# Shaping a minibinder for a Complex 1 LYR protein

The target is a Complex 1 LYR protein domain-containing protein from Pentapetalae, possibly a single domain of it.

Target sequence: MQKALRVYGQVLRLVRRLPKDSRPYYAKYARENFVNYRDVEVSDTQFLDELFLRAYNHSLWVLNKYSVDESTANKLKEICCG

Starting binder: SPEIISLLRAKATKRRALRTALDIWLDQIEEIMIIQEQPGKLSEEEEDALVEEAIQPVTPLLAQLLDLDSRLKAAYAAQ

This is the structural model for those sequences.
């Protein structure tokens, strides 16, 4: 759960670096994924890990698509892998 | 079992407290996003510190719920 909360913060930082026209879509997507975490049993670590990896991988794809700098991606990798 | 019922009640109370803490956390994170739409308001380090501060009230509730789930598992296994 705590990792998911940190990932959400970093994903929203990534969204801030996107073109203004793209921000509402990706902010809504990120919020909807967090809502799923909010209702998950805290002991269901496998489901939480799957949601976490999905959010992380999607963020990397968005970074590549929009050529956003590496600082946010490095922070996400550190949270995900540490 | 009176023990199981007591643990389920405690869990329900803590889940409500966790939901409230997560709603507050969500509001705080979205406030940070609004602040950061204005260039030069917060450094990345200051933003990270506020995010960690917002997480801190959630941390003990998560630990307490994991403990209650462990106790419930043990109580069910003892039946």
């Amino acid at each position: 759960m705590q990792k998911a909360l940190r990932v959400y913060g970093q994903v929203l930082r990534l969204v801030r670096r996107l073109p203004k026209d793209s921000r509402p879509y990706y902010a809504k997507y990120a919020r909807e994924n967090f809502v799923n975490y909010r209702d998950v049993e805290v002991s269901d670590t496998q489901f939480l890990d799957e949601l976490f990896l999905r959010a992380y991988n999607h963020s990397l794809w968005v970074l590549n698509k929009y050529s956003v700098d590496e600082s946010t991606a490095n922070k996400l990798k550190e949270i995900c892998c540490g | 079992s009176p023990e199981i019922i007591s643990l389920l009640r405690a869990k329900a109370t803590k889940r409500r407290a966790l939901r409230t803490a997560l709603d507050i956390w969500l509001d705080q994170i979205e406030e940070i996003m609004i602040i950061q739409e204005q260039p030069g308001k917060l450094s990345e380090e200051e933003e990270d510190a506020l995010v960690e501060e917002a997480i801190q009230p959630v941390t003990p509730l998560l630990a307490q719920l994991l403990d209650l789930d462990s106790r419930l598992k043990a109580a069910y296994a003892a039946q």

The binder has 79 residues and lays two helices across a mostly helical site. Target residues M1, L5, Y8, L12, F34 and V42 offer nonpolar surface, bordered by the arginines R6, R13, R16, R31 and R38. All structures and outcomes here come from computation, and no affinity has been measured. Each trial is compared with the working design, the best variant up to that point.

## 1. L26M/Q36G

With L26M/Q36G, predicted affinity rises sharply. Binder M26 keeps leucine's contacts with target Y8, R31 and F34 and also reaches V35. Binder G36 replaces glutamine's packing against target R16 with a backbone hydrogen bond. Flexible methionine may fit the aromatic patch better, though neither substitution is tested alone. Both enter the working design.

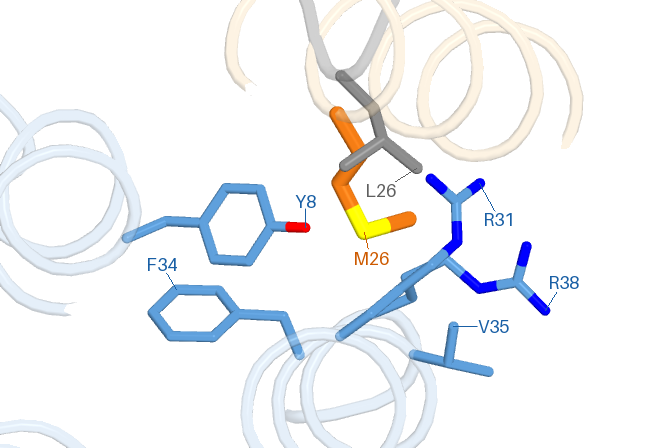
L26M beside target Y8, R31, F34 and V35, with the old side chain gray, the new one orange and target residues blue. Here and below, any dashes link polar atoms that lie close in one sampled model; a bond that most other predictions lack is treated as absent in the text.

## 2. E44Q/E52M

E44Q/E52M is expected to hurt. In the working design, E44 forms salt bridges with target R13 and K75, and E52 with target R6. Binder Q44 only grazes R13, and M52 finds no lasting partner. Removing acids that face basic residues probably explains the loss, and the pair is dropped.

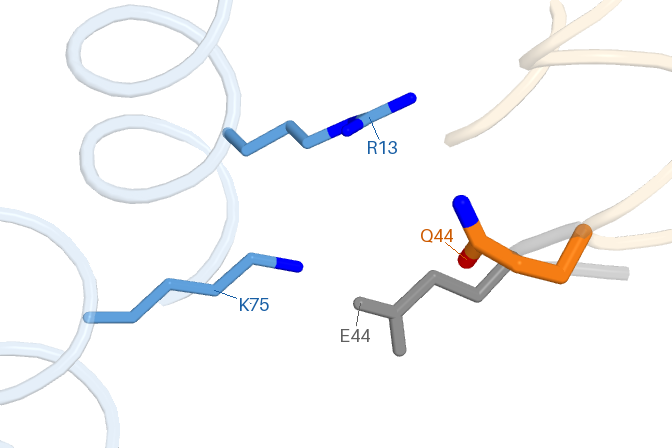
E44Q with target R13 and K75.

## 3. I55M/L66I

The I55M/L66I variant is predicted to bind more weakly and is set aside. Binder M55 adds target Q2 to its contacts with L5 and R6. However, where binder L66 rests against target V42 and S43, I66 hardly reaches V42. Isoleucine's earlier branch may suit this spot poorly, but M55 could share the blame.

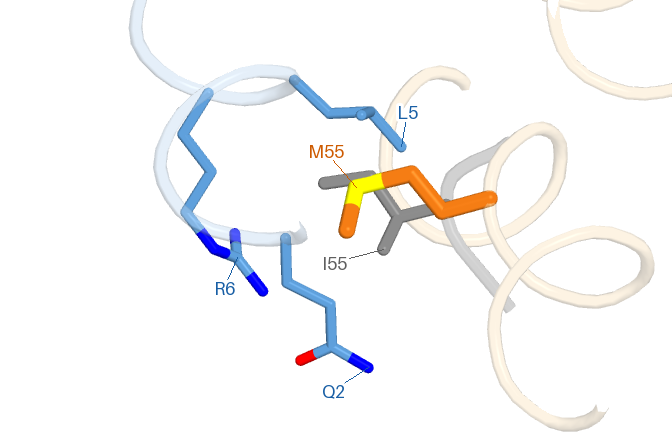
I55M with target Q2, L5 and R6.

## 4. M26D/I29L/D69N

Predicted binding is greatly reduced by M26D/I29L/D69N, so the working design stands. The variant cannot be placed reliably on the target, leaving no new contacts to read. Beforehand, binder M26 and I29 both touch target Y8, and D69 hydrogen-bonds to target S43. Burying aspartate's charge beside aromatic rings is a plausible cause, though the other substitutions may matter.

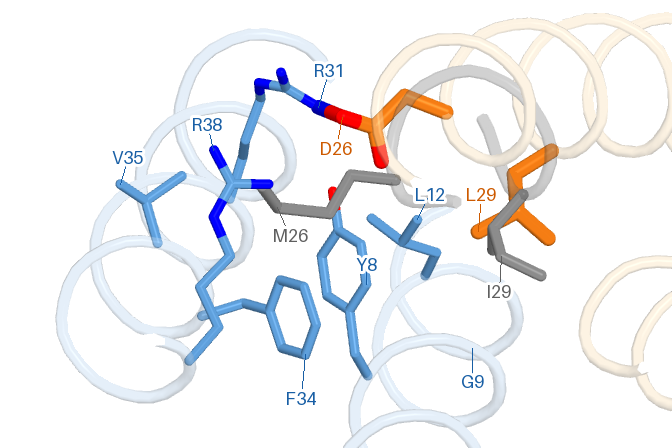
M26D and I29L with target Y8, L12, R31 and F34.

## 5. L22M/D23T/L62V

L22M/D23T/L62V is expected to help and is carried forward. Binder L22 touches only target R38, whereas M22 also reaches M1 and L5. Binder T23 gives up the salt bridge to target R38, and V62 trades target L5 for M1 while keeping V42. Added nonpolar contact at the start of the target chain may outweigh the lost charge pair.

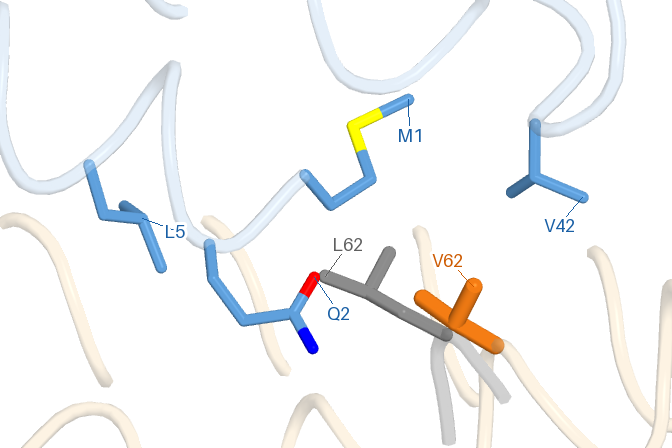
L62V with target M1, Q2, L5 and V42.

## 6. E44Q/L65R

Predicted affinity falls steeply with E44Q/L65R, and neither is kept. Binder R65 gains a salt bridge to target E41 and still touches V42, but binder V62 loses its own contact with V42. Binder Q44 stays against target R13 without the earlier backbone hydrogen bond. The V42 patch may prefer a nonpolar neighbor, and losing negative charge near R13 may add to the cost.

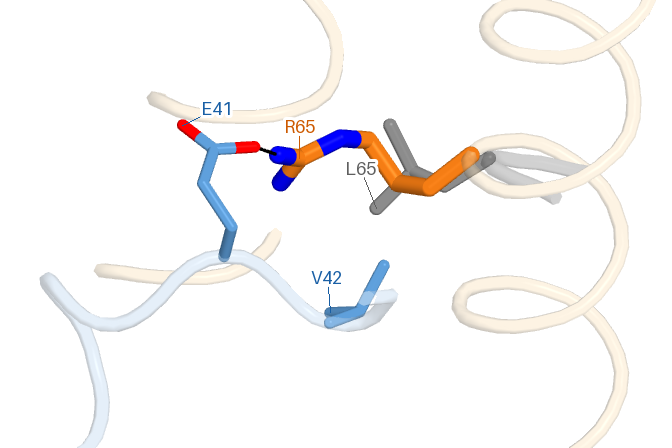
L65R with target E41 and V42.

## 7. M22W/E30Q

With M22W/E30Q, the design is predicted to bind more tightly, and it becomes the working design. Binder W22 retains target M1, L5 and R38, adds A4, V35 and Y37, and hydrogen-bonds to the backbone of F34. Binder Q30 exchanges the salt bridge to target R31 for a hydrogen bond and touches L12 instead of Y8. The broad indole ring is a likely contributor, although this trial cannot separate the two effects.

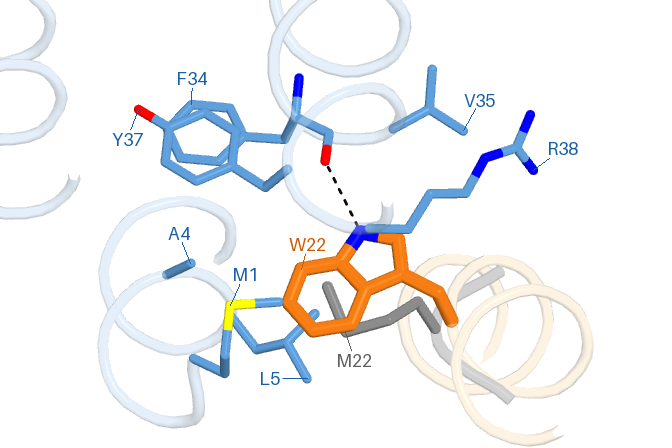
M22W with target M1, A4, L5, F34, V35, Y37 and R38.

## 8. W22M/M26F

W22M/M26F is expected to hurt badly and is discarded. Binder M22 loses tryptophan's wider reach and its hydrogen bond. Binder F26 keeps methionine's partners and adds target L5, while binder D48 loses its hydrogen bond to target Q10. The cost could come from removing the indole, from fitting a rigid ring beside target Y8 and F34, or from both.

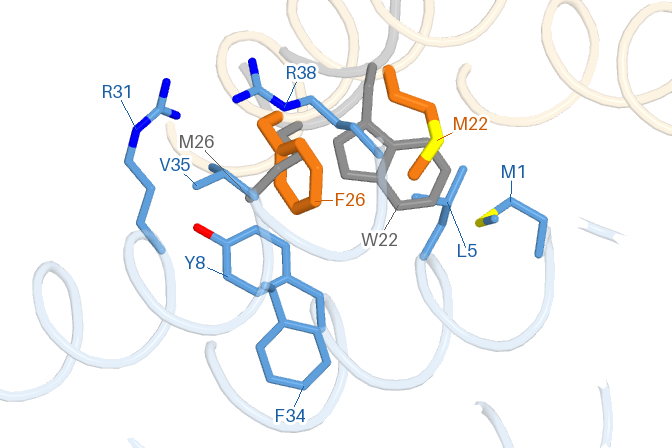
W22M and M26F with target M1, L5, Y8, F34 and R38.

## 9. Q30E/A49E

Predicted binding is essentially unchanged by Q30E/A49E, and the working design stays. Binder E30 recovers its salt bridge to target R31 and hydrogen bond to Y8, while position 49 makes no stable contact in either form. Glutamate and glutamine seem similarly acceptable at position 30, which points toward W22 as the source of the gain in trial 7.

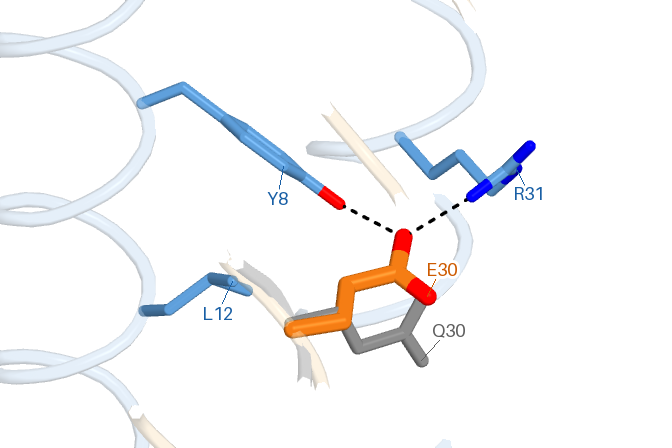
Q30E with target Y8, L12 and R31.

## 10. W22M/I29Q/M33F

W22M/I29Q/M33F brings a large fall in predicted affinity and is rejected. Besides the loss of the indole contacts, binder Q29 keeps target Y8 but loses L5. Binder F33 lies against target L12 and R16, without methionine's R13 contact or backbone hydrogen bond to R16. A polar amide on nonpolar surface may be costly, but its share is unresolved.

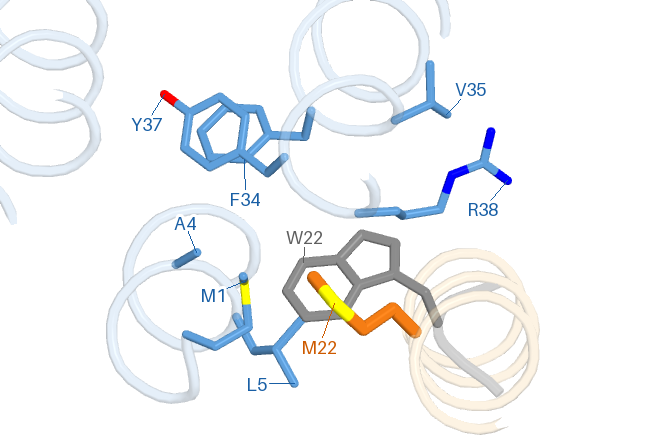
W22M with target M1, A4, L5, Y37 and R38.

## 11. E37Y/E47Y

E37Y/E47Y reduces predicted binding and is not retained. Binder E37 pairs with target R23, and binder E47 with target R13 and R16. The tyrosines lose these salt bridges, although binder Y47 touches R13 and hydrogen-bonds to the backbone of target G9. Aromatic contact appears to be a poor replacement for negative charge along this basic edge.

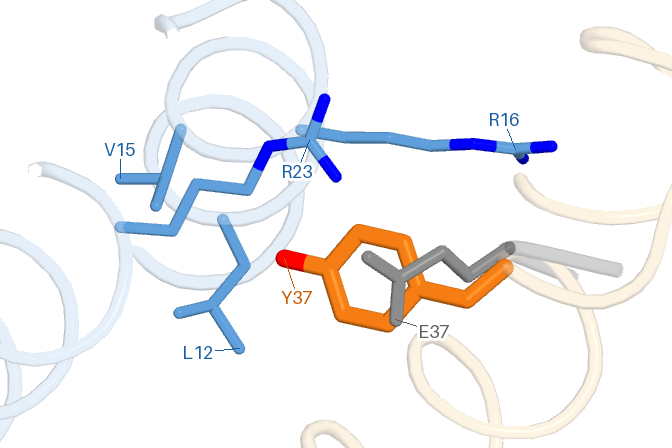
E37Y with target L12, V15, R16 and R23.

## 12. T23R/E37D

Predicted affinity holds about steady with T23R/E37D, which is not adopted. Binder T23 only brushes the target, and its arginine replacement brings positive charge near target R31. The shorter binder D37 still touches target R16 but loses the salt bridge to target R23. Both changes look unfavorable, so the contacts do not explain the tolerance.

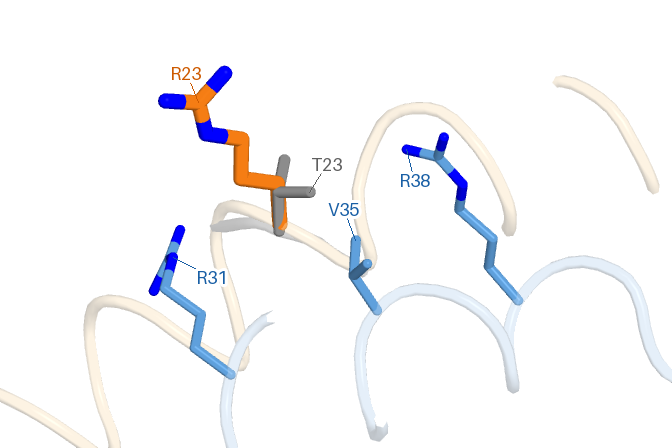
T23R with target R31, V35 and R38.

## 13. D27Y/E37D/T59F

D27Y/E37D/T59F leaves predicted binding about the same, and the working design is kept. Binder positions 27 and 37 lose their salt bridges to target R31 and R23, respectively. Binder F59 leans on target Q2 where threonine makes a hydrogen bond. These polar interactions may contribute little, or the new packing may offset their loss.

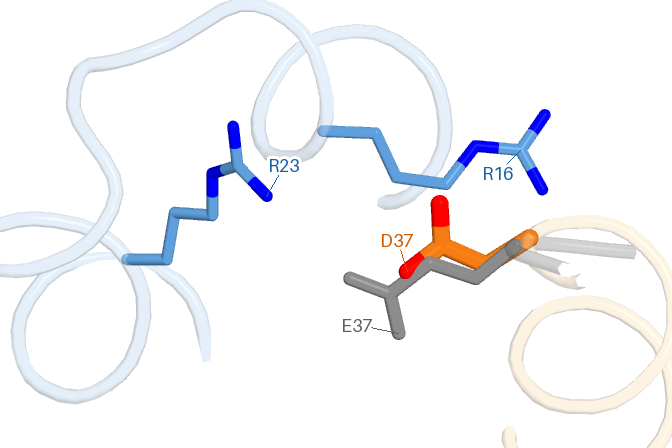
E37D with target R16 and R23.

## 14. R19L/I55M

The R19L/I55M variant is predicted to bind more weakly and is dropped. Binder L19 still touches target R38 and removes a like-charge pairing there, but sacrifices the salt bridge to D39. Binder M55 has the same partners as isoleucine, while binder T59 loses its hydrogen bond to target Q2. The missing salt bridge may matter, though I55M also accompanies the decline in trial 3.

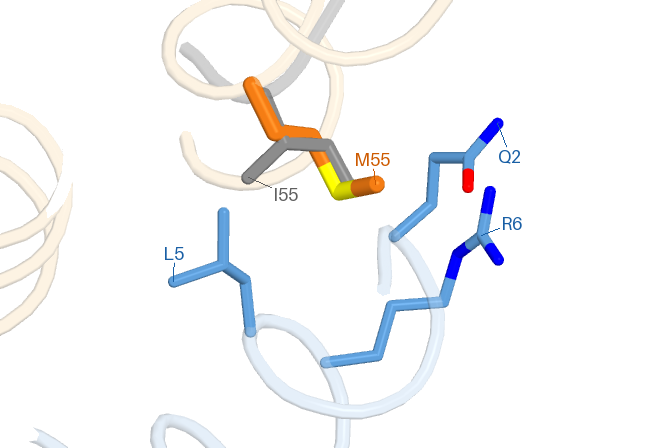
I55M beside target Q2, L5 and R6.

## 15. W22I/E44W/V58T

Predicted affinity falls sharply with W22I/E44W/V58T, and none is carried forward. Binder I22 retains only target M1 and R38. Binder T58 trades packing against target M1 and Q2 for a hydrogen bond to Q2, and W44 preserves the contacts with target R13 but removes a negative charge. Thinner coverage around target M1 and L5 is one reasonable explanation.

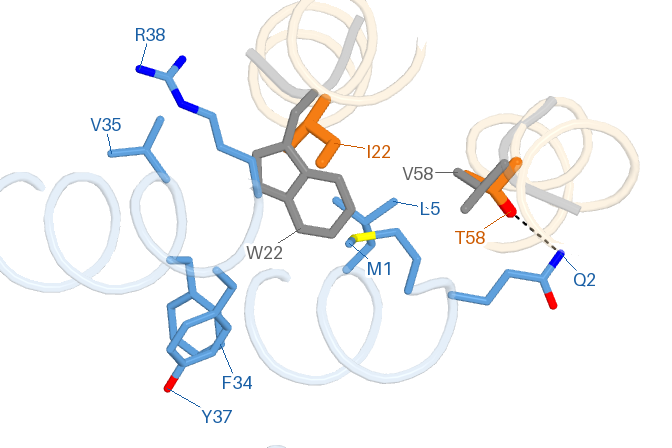
W22I and V58T with target M1, Q2, L5 and R38.

## 16. W22M/W25A

Predicted binding is improved by W22M/W25A, and both join the working design. Binder M22 contacts target M1, L5 and R38, and A25 touches L5 as W25 does. Elsewhere, binder L18 meets target M1, V58 meets target L5, and T23 hydrogen-bonds to target R38. Because W22M also appears in variants predicted to be much weaker, its effect must be read alongside its companions. Removing bulk at position 25 may let the helices settle more comfortably around target L5.

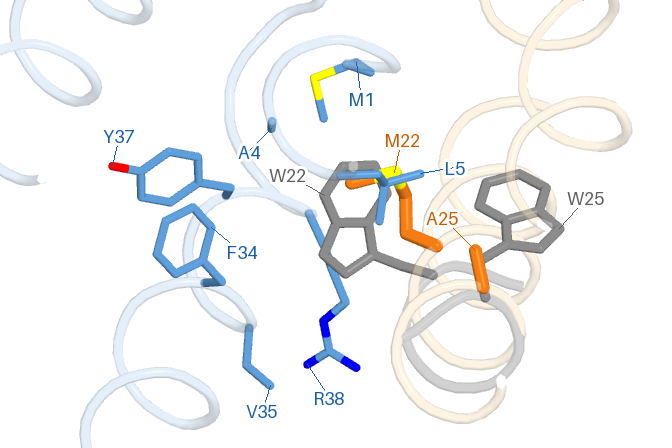
W22M and W25A with target M1, A4, L5, F34 and R38.

## What the target wants from a binder

The best design overall comes from trial 16 and is predicted to bind far more tightly than the start. It carries L22M/D23T/W25A/L26M/E30Q/Q36G/L62V.

Final sequence: SPEIISLLRAKATKRRALRTAMTIAMDQIQEIMIIGEQPGKLSEEEEDALVEEAIQPVTPLVAQLLDLDSRLKAAYAAQ

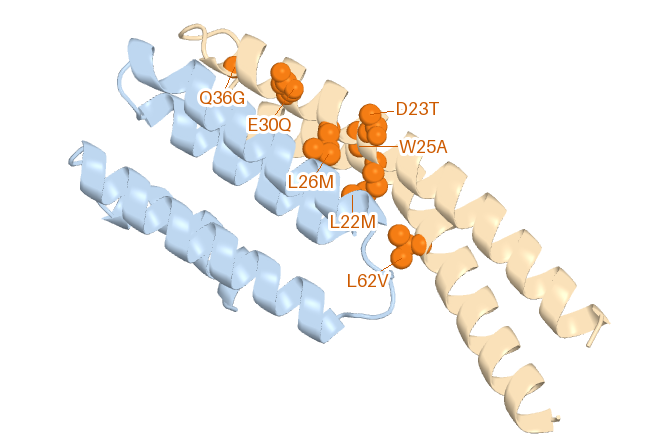
The whole final complex, with the target pale blue, the binder pale orange and side chains that differ from the start as orange spheres.

The predictions favor a nonpolar center with acidic edges, though grouped substitutions leave individual preferences tentative. On the binder's first helix, they favor M26 against target Y8, F34 and V35, I29 against L5 and Y8, and M33 against L12. Position 22 suits methionine or tryptophan, both of which reach target L5, and the best combination pairs methionine with a small alanine at 25. On the second helix, aliphatic I55, V58, V62, L65 and L66 cover the target's first residues and V42.

Around this center, the predictions favor acids at binder positions 44, 47, 48 and 52, facing target R6, R13, R16 and K75, along with binder R19 opposite target D39. Binder positions 23, 27, 30, 37, 49 and 59 appear more tolerant. The predictions argue against neutralizing the second helix's acids, placing polar or charged groups at 26, 29, 58 or 65, and using phenylalanine at 26 or 33, isoleucine at 22 or 66, or methionine at 55.